Side-chain replacements in a minibinder against a YdhG-like protein

The target is a bacterial YdhG-like domain-containing protein. The site addressed by the 68-residue minibinder consists mostly of strands and loops, offering aromatic rings, prolines and exposed backbone.

Target sequence: MAKRRKPWVHTPPKPAKPTVPAALRKDVEARARELVESVLKPLHVKPPPDDEGFNYIVDIGTKWYRSYFYLFATYRSPGPTALSPSFEAKFARMEYTGANRFNLAFMRHTGQWVELYSDLTVDQCLQAIKDHPSFIP

Starting binder sequence: MIDDISKEQKIAYLANRYYRRKYVENGGDKEKAFEEVRRDFMEPAKDEEEKKIVEKTVKKLKEKYKKQ

Every structure and binding outcome described here is computed, and none is measured. Each candidate carries one or more replacements in the binder and is compared with the reference, the best design so far, which at first is the starting binder.

1. What does R17W do in the binder's first helix? Result: Predicted binding is greatly reduced. R17 hydrogen-bonds to the backbone of target M107 and rests against M107 and P137, whereas the tryptophan candidate cannot be placed reliably. A rigid, bulky ring probably cannot reproduce arginine's flexible polar reach.

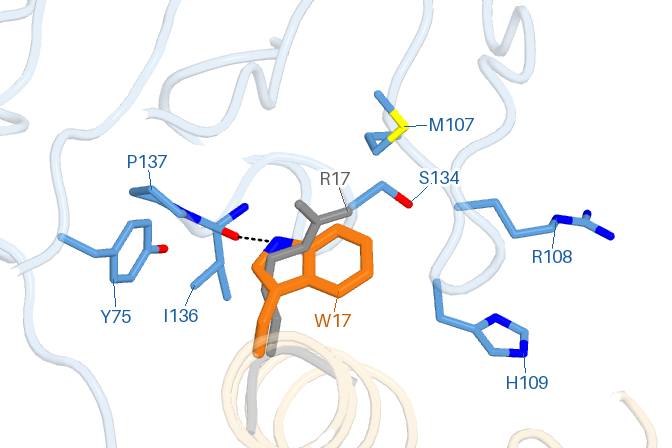
R17W is shown with the old side chain in gray, the new one in orange, and target residues including M107 and P137 in blue. Dashes in these pictures mark polar contacts in a single prediction; some don't hold up in repeat predictions, and the text doesn't count them.

2. How does N16Y+R17Y fare? Result: The pair reduces predicted binding. In the reference, N16 lies against target F54 and R17 reaches target M107 and P137. With both tyrosines the binding arrangement is uncertain, and the loss cannot be assigned to either alone.

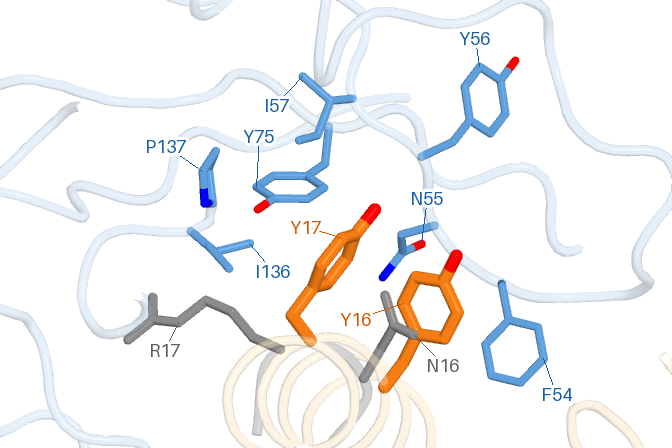
N16Y+R17Y is shown with target residues including F54, Y75 and P137.

3. What happens with A12G? Result: Predicted binding is essentially unchanged, and the reference stays. The methyl group of A12 meets target F54, while glycine only grazes F54 and N55, suggesting that this small contact contributes little.

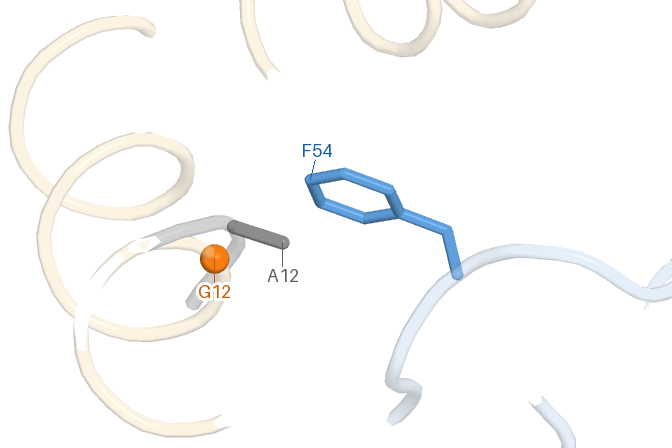
A12G appears beside target F54.

4. What is the effect of Y18L+K60V? Result: This candidate leaves predicted binding about the same and is not kept. Leucine takes over the tyrosine's contact with target H109, and valine in the third helix preserves the lysine's contact with target F54. Binder D40 also meets H109. Aliphatic side chains appear adequate for this packing.

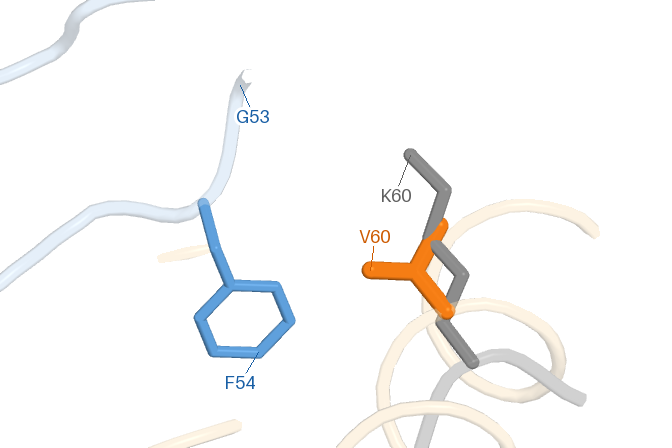
K60V is shown with target G53 and F54.

5. What follows from L14S+R17Y? Result: Predicted binding falls sharply. The reference sets L14 against target H109 and bonds R17 to the target backbone, but the candidate has no dependable placement. Losing hydrophobic surface and losing the arginine may both contribute.

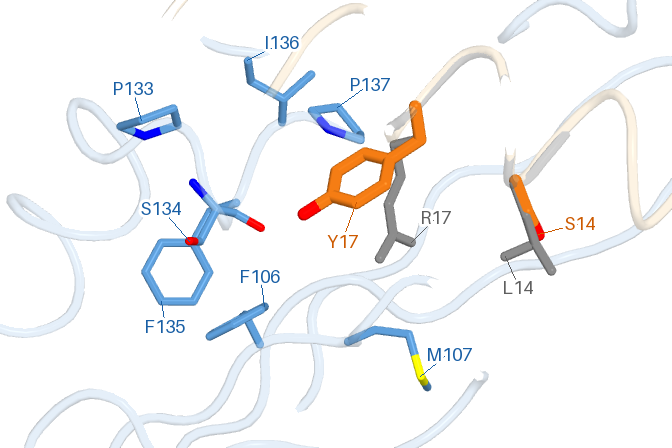
L14S+R17Y is laid onto the reference pose, with target residues including F106, M107 and P137.

6. How does V24F compare? Result: Predicted binding is reduced. V24, in the first helix, sits against target P133. The phenylalanine candidate yields no trustworthy complex, so it is only an inference that the larger ring fits poorly beside this loop.

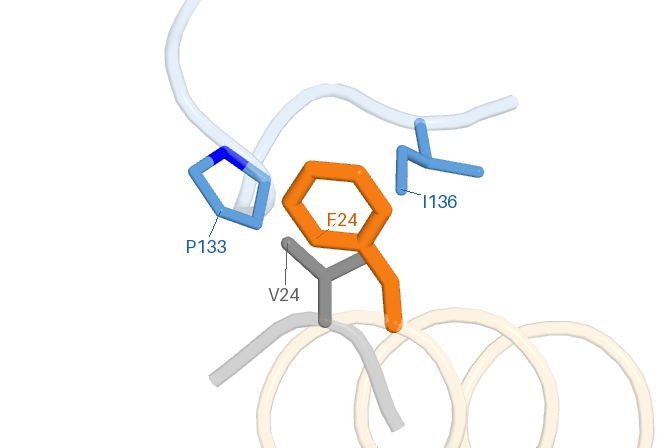
V24F appears with target P133 and I136.

7. What does R17M+Y18R do? Result: There is a large reduction in predicted binding. R17's backbone bond to target M107 and Y18's contact with target H109 give way to an uncertain arrangement. Methionine cannot donate a side-chain hydrogen bond, and an arginine one position along apparently does not compensate, though either replacement could be costly.

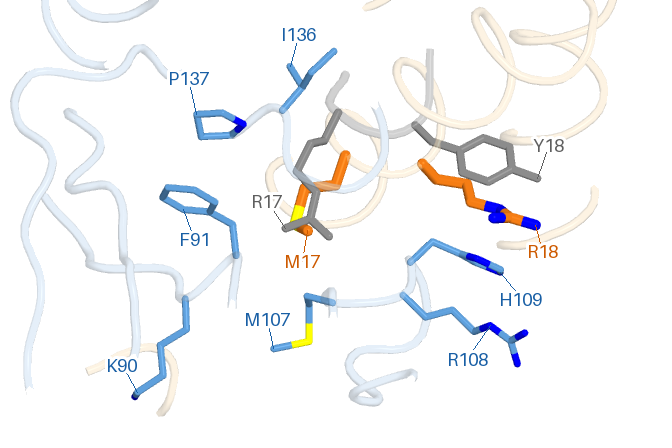
R17M+Y18R is shown with target residues including M107, H109 and P137.

8. What comes of I5V+K60R? Result: Predicted binding holds level, so neither is carried forward. Valine retains the contact between the binder's opening loop and target F87. Arginine stays against target F54 and adds a hydrogen bond to the backbone of G53, while binder V24 reaches target I136. These additions bring no evident net benefit.

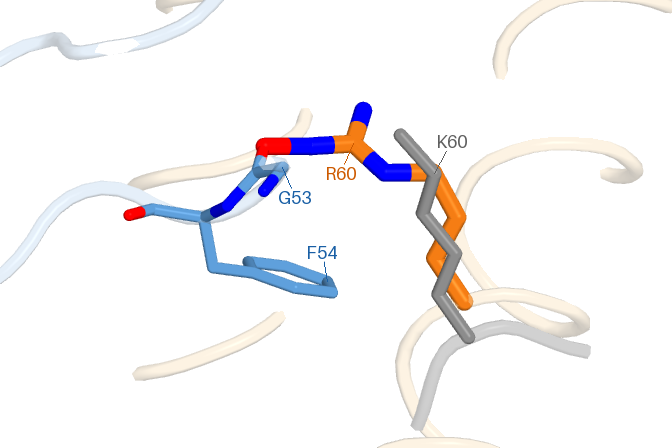
K60R appears beside target G53 and F54.

9. What happens with Q9S? Result: Predicted binding is greatly improved, and this candidate becomes the reference. Q9, early in the first helix, leans on target A82, whereas serine only brushes target N55 and S77. Elsewhere, binder Y13 gains contact with N55, and binder R21 gains hydrogen bonds to the backbone of target M107 and S134. The shorter side chain may let the helix settle more favorably.

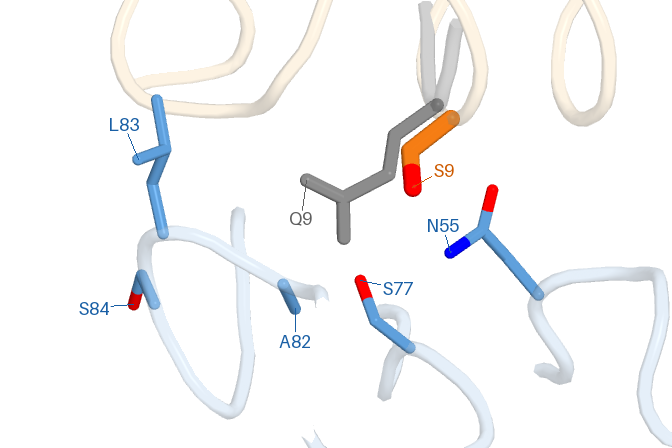
Q9S is shown with target residues including N55, S77 and A82.

10. How does Y18W fare? Result: It reduces predicted binding. Tyrosine contacts target H109, and tryptophan extends that contact to R108. Binder D40 also meets H109, but binder K64 loses a salt bridge to target D51. The larger ring may shift the binder at a cost that outweighs the extra packing.

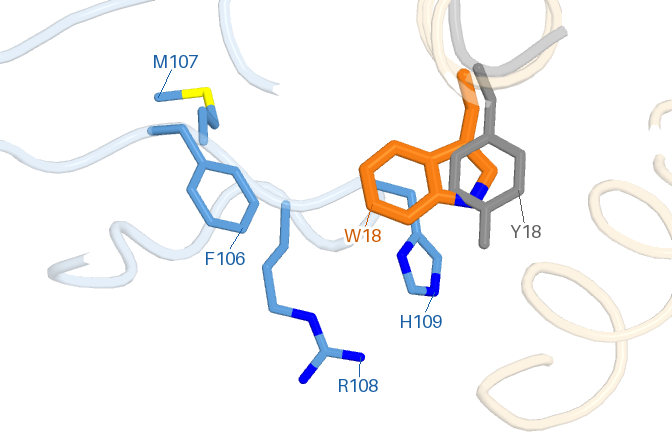
Y18W appears with target F106, M107, R108 and H109.

11. What is the effect of L14F? Result: Predicted binding is reduced. In this reference L14 only skims target H109, while phenylalanine presses against M107 and H109. Binder I2, R17 and T57 gain contacts with target E88, I136 and F54, respectively, but the Y13 and R21 contacts that arrived with Q9S disappear. Added bulk here plausibly disturbs the seating of the first helix.

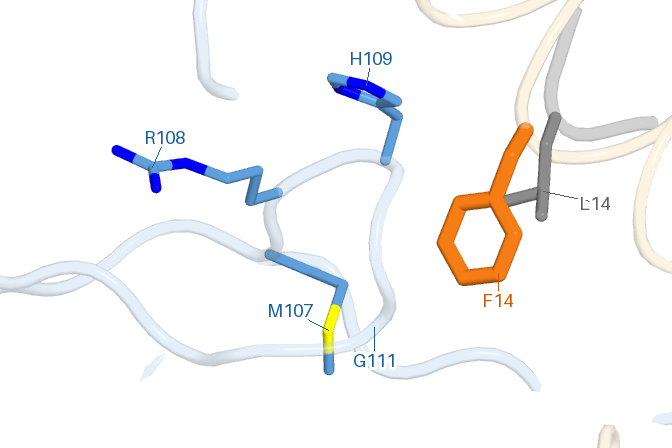
L14F is shown with target M107, R108, H109 and G111.

12. What does Y13F+P44S do? Result: The pair improves predicted binding and joins Q9S in the reference. Phenylalanine keeps the tyrosine's packing with target Y75, F87 and A89 while giving up N55, so the hydroxyl seems dispensable in this largely nonpolar patch. In the second helix, P44 has no stable target contact, but serine hydrogen-bonds to target H109. Binder R17 also gains a bond to the backbone of target K90. Neither replacement is tested alone, so the gain belongs to the pair.

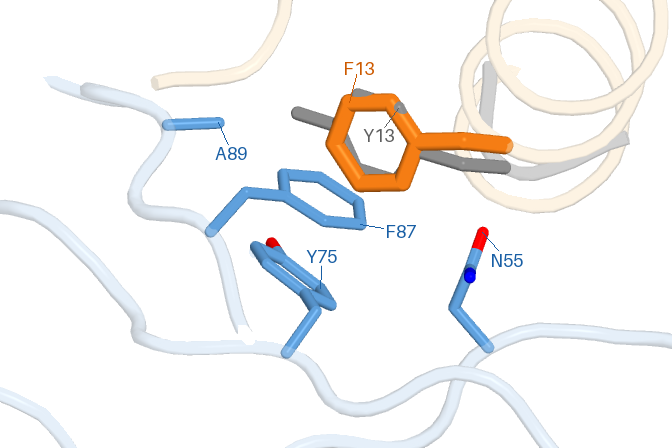
Y13F appears among target N55, Y75, F87 and A89.

13. How does Y18W+R21F compare? Result: Predicted binding is much reduced. Tryptophan spreads from target H109 onto F106 and R108. Phenylalanine still touches target P133 and S134 but lacks R21's hydrogen bonds to the backbone of target M107, S134 and I136. Binder E25 also loses target P133, and binder S44 its bond to H109. Aromatic packing seems a poor exchange for these interactions, although both replacements may share the cost.

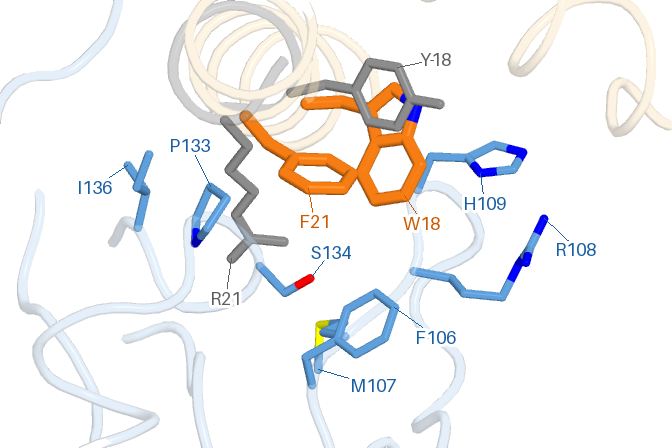
Y18W+R21F is shown with target residues including M107, H109, P133 and S134.

14. What follows from D40E+K64H? Result: Predicted binding is about unchanged, and the reference stands. D40 hydrogen-bonds through its backbone to target H109, while glutamate lies against H109 and forms a salt bridge with target R108. Histidine keeps K64's contact with target F54 and adds a hydrogen bond to target E52. The new polar pairings may do little more than replace interactions with water.

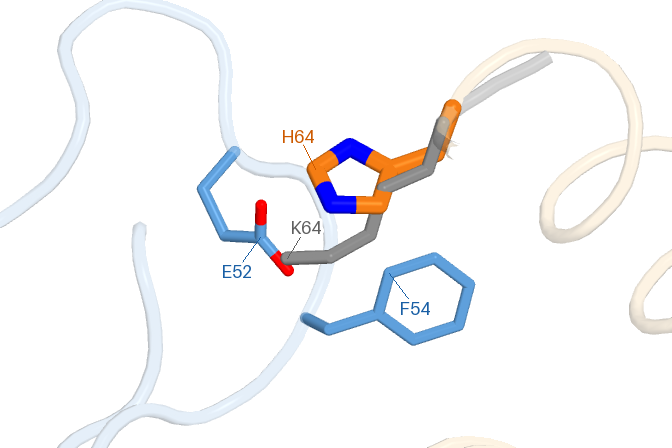
K64H appears with target E52 and F54.

15. What happens with R21L+D40L? Result: Predicted binding drops steeply. In the reference, R21 bonds to the target backbone and D40 to target H109, but the candidate finds no reliable position. Leucine cannot supply arginine's hydrogen bonds, a likely cause that this pair does not isolate.

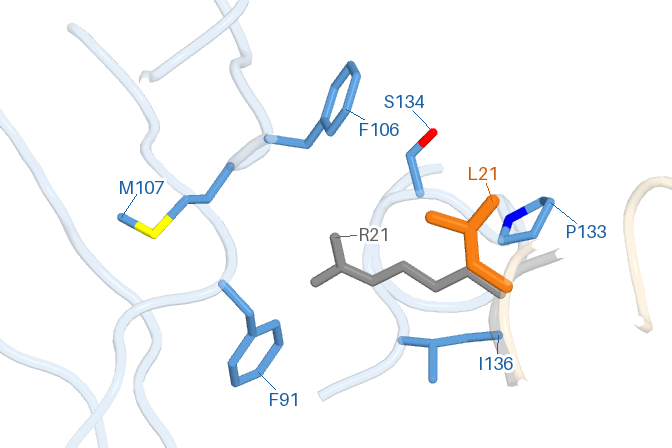
R21L is shown with target residues including M107, S134 and I136.

16. What comes of I5L? Result: There is no appreciable change in predicted binding, and I5 is retained. Both isomers rest against target F87, suggesting that the exact branching of this hydrophobic side chain matters little.

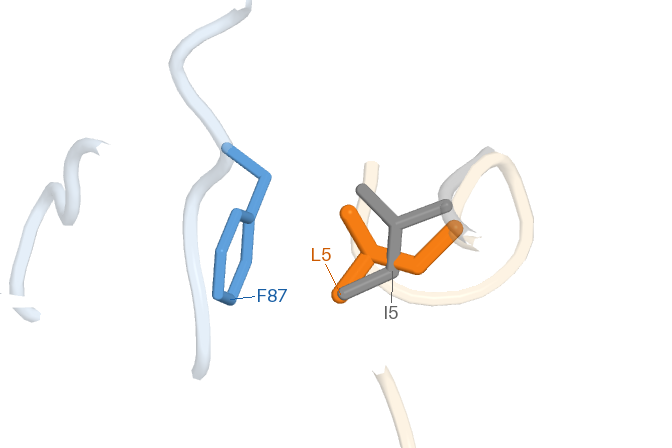
I5L appears beside target F87.

17. How does F13K+R21D fare? Result: Predicted binding is greatly reduced. F13's packing with target Y75, F87 and A89 and R21's backbone bonds give way to an unresolved arrangement. Lysine would bring charge into a nonpolar patch, and aspartate is short and cannot donate hydrogen bonds to backbone carbonyls, so both are plausible liabilities.

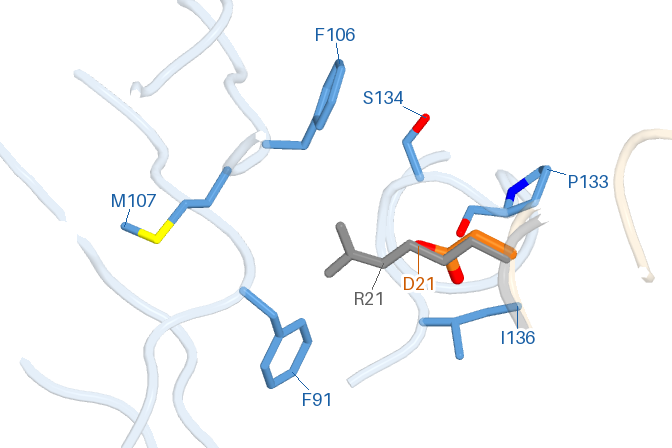
R21D is laid onto the reference pose, with target residues including M107, S134 and I136.

18. What is the effect of R21H? Result: The replacement reduces predicted binding. Histidine preserves arginine's packing with target P133, S134 and I136 and its bond to the I136 backbone. The bonds to target M107 and S134 are lost, as is the one between binder S44 and target H109. Histidine seems too short to do all of arginine's work.

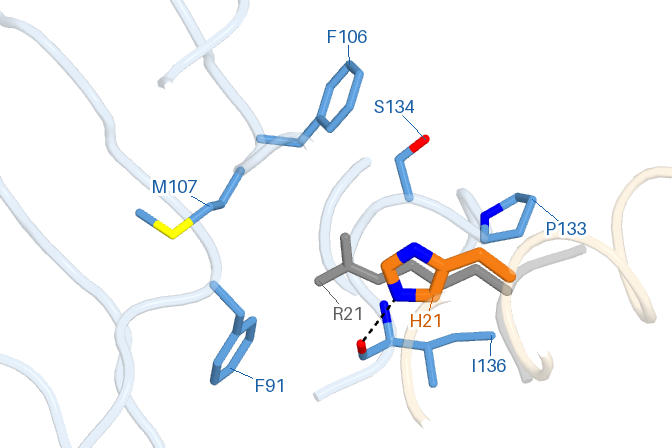
R21H is shown with target residues including M107, P133, S134 and I136.

The best design in the series carries Q9S+Y13F+P44S. Its predicted binding is greatly improved over the starting binder, and its interface is modelled with confidence.

Final binder sequence: MIDDISKESKIAFLANRYYRRKYVENGGDKEKAFEEVRRDFMESAKDEEEKKIVEKTVKKLKEKYKKQ

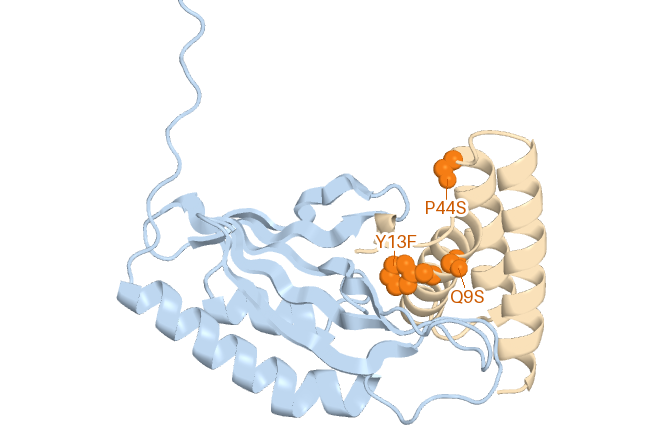
The whole final complex shows the target in pale blue and the binder in pale orange, with side chains that differ from the start as orange spheres.

What does this target want from a binder? The predictions favor a first helix with arginines at positions 17 and 21, long enough to hydrogen-bond to the target backbone at K90, M107, S134 and I136. They also favor a small serine at binder position 9, and F13 against target Y75, F87 and A89 in combination with S44 beside target H109.

The flanking contacts look more tolerant. Isoleucine, leucine or valine serves at binder position 5 against target F87, and the candidates altering binder positions 12, 60 and 64 around target F54 leave predicted binding level. The predictions disfavor giving up either arginine or introducing larger aromatic side chains at binder positions 14, 18 and 24, even where the extra bulk adds contacts.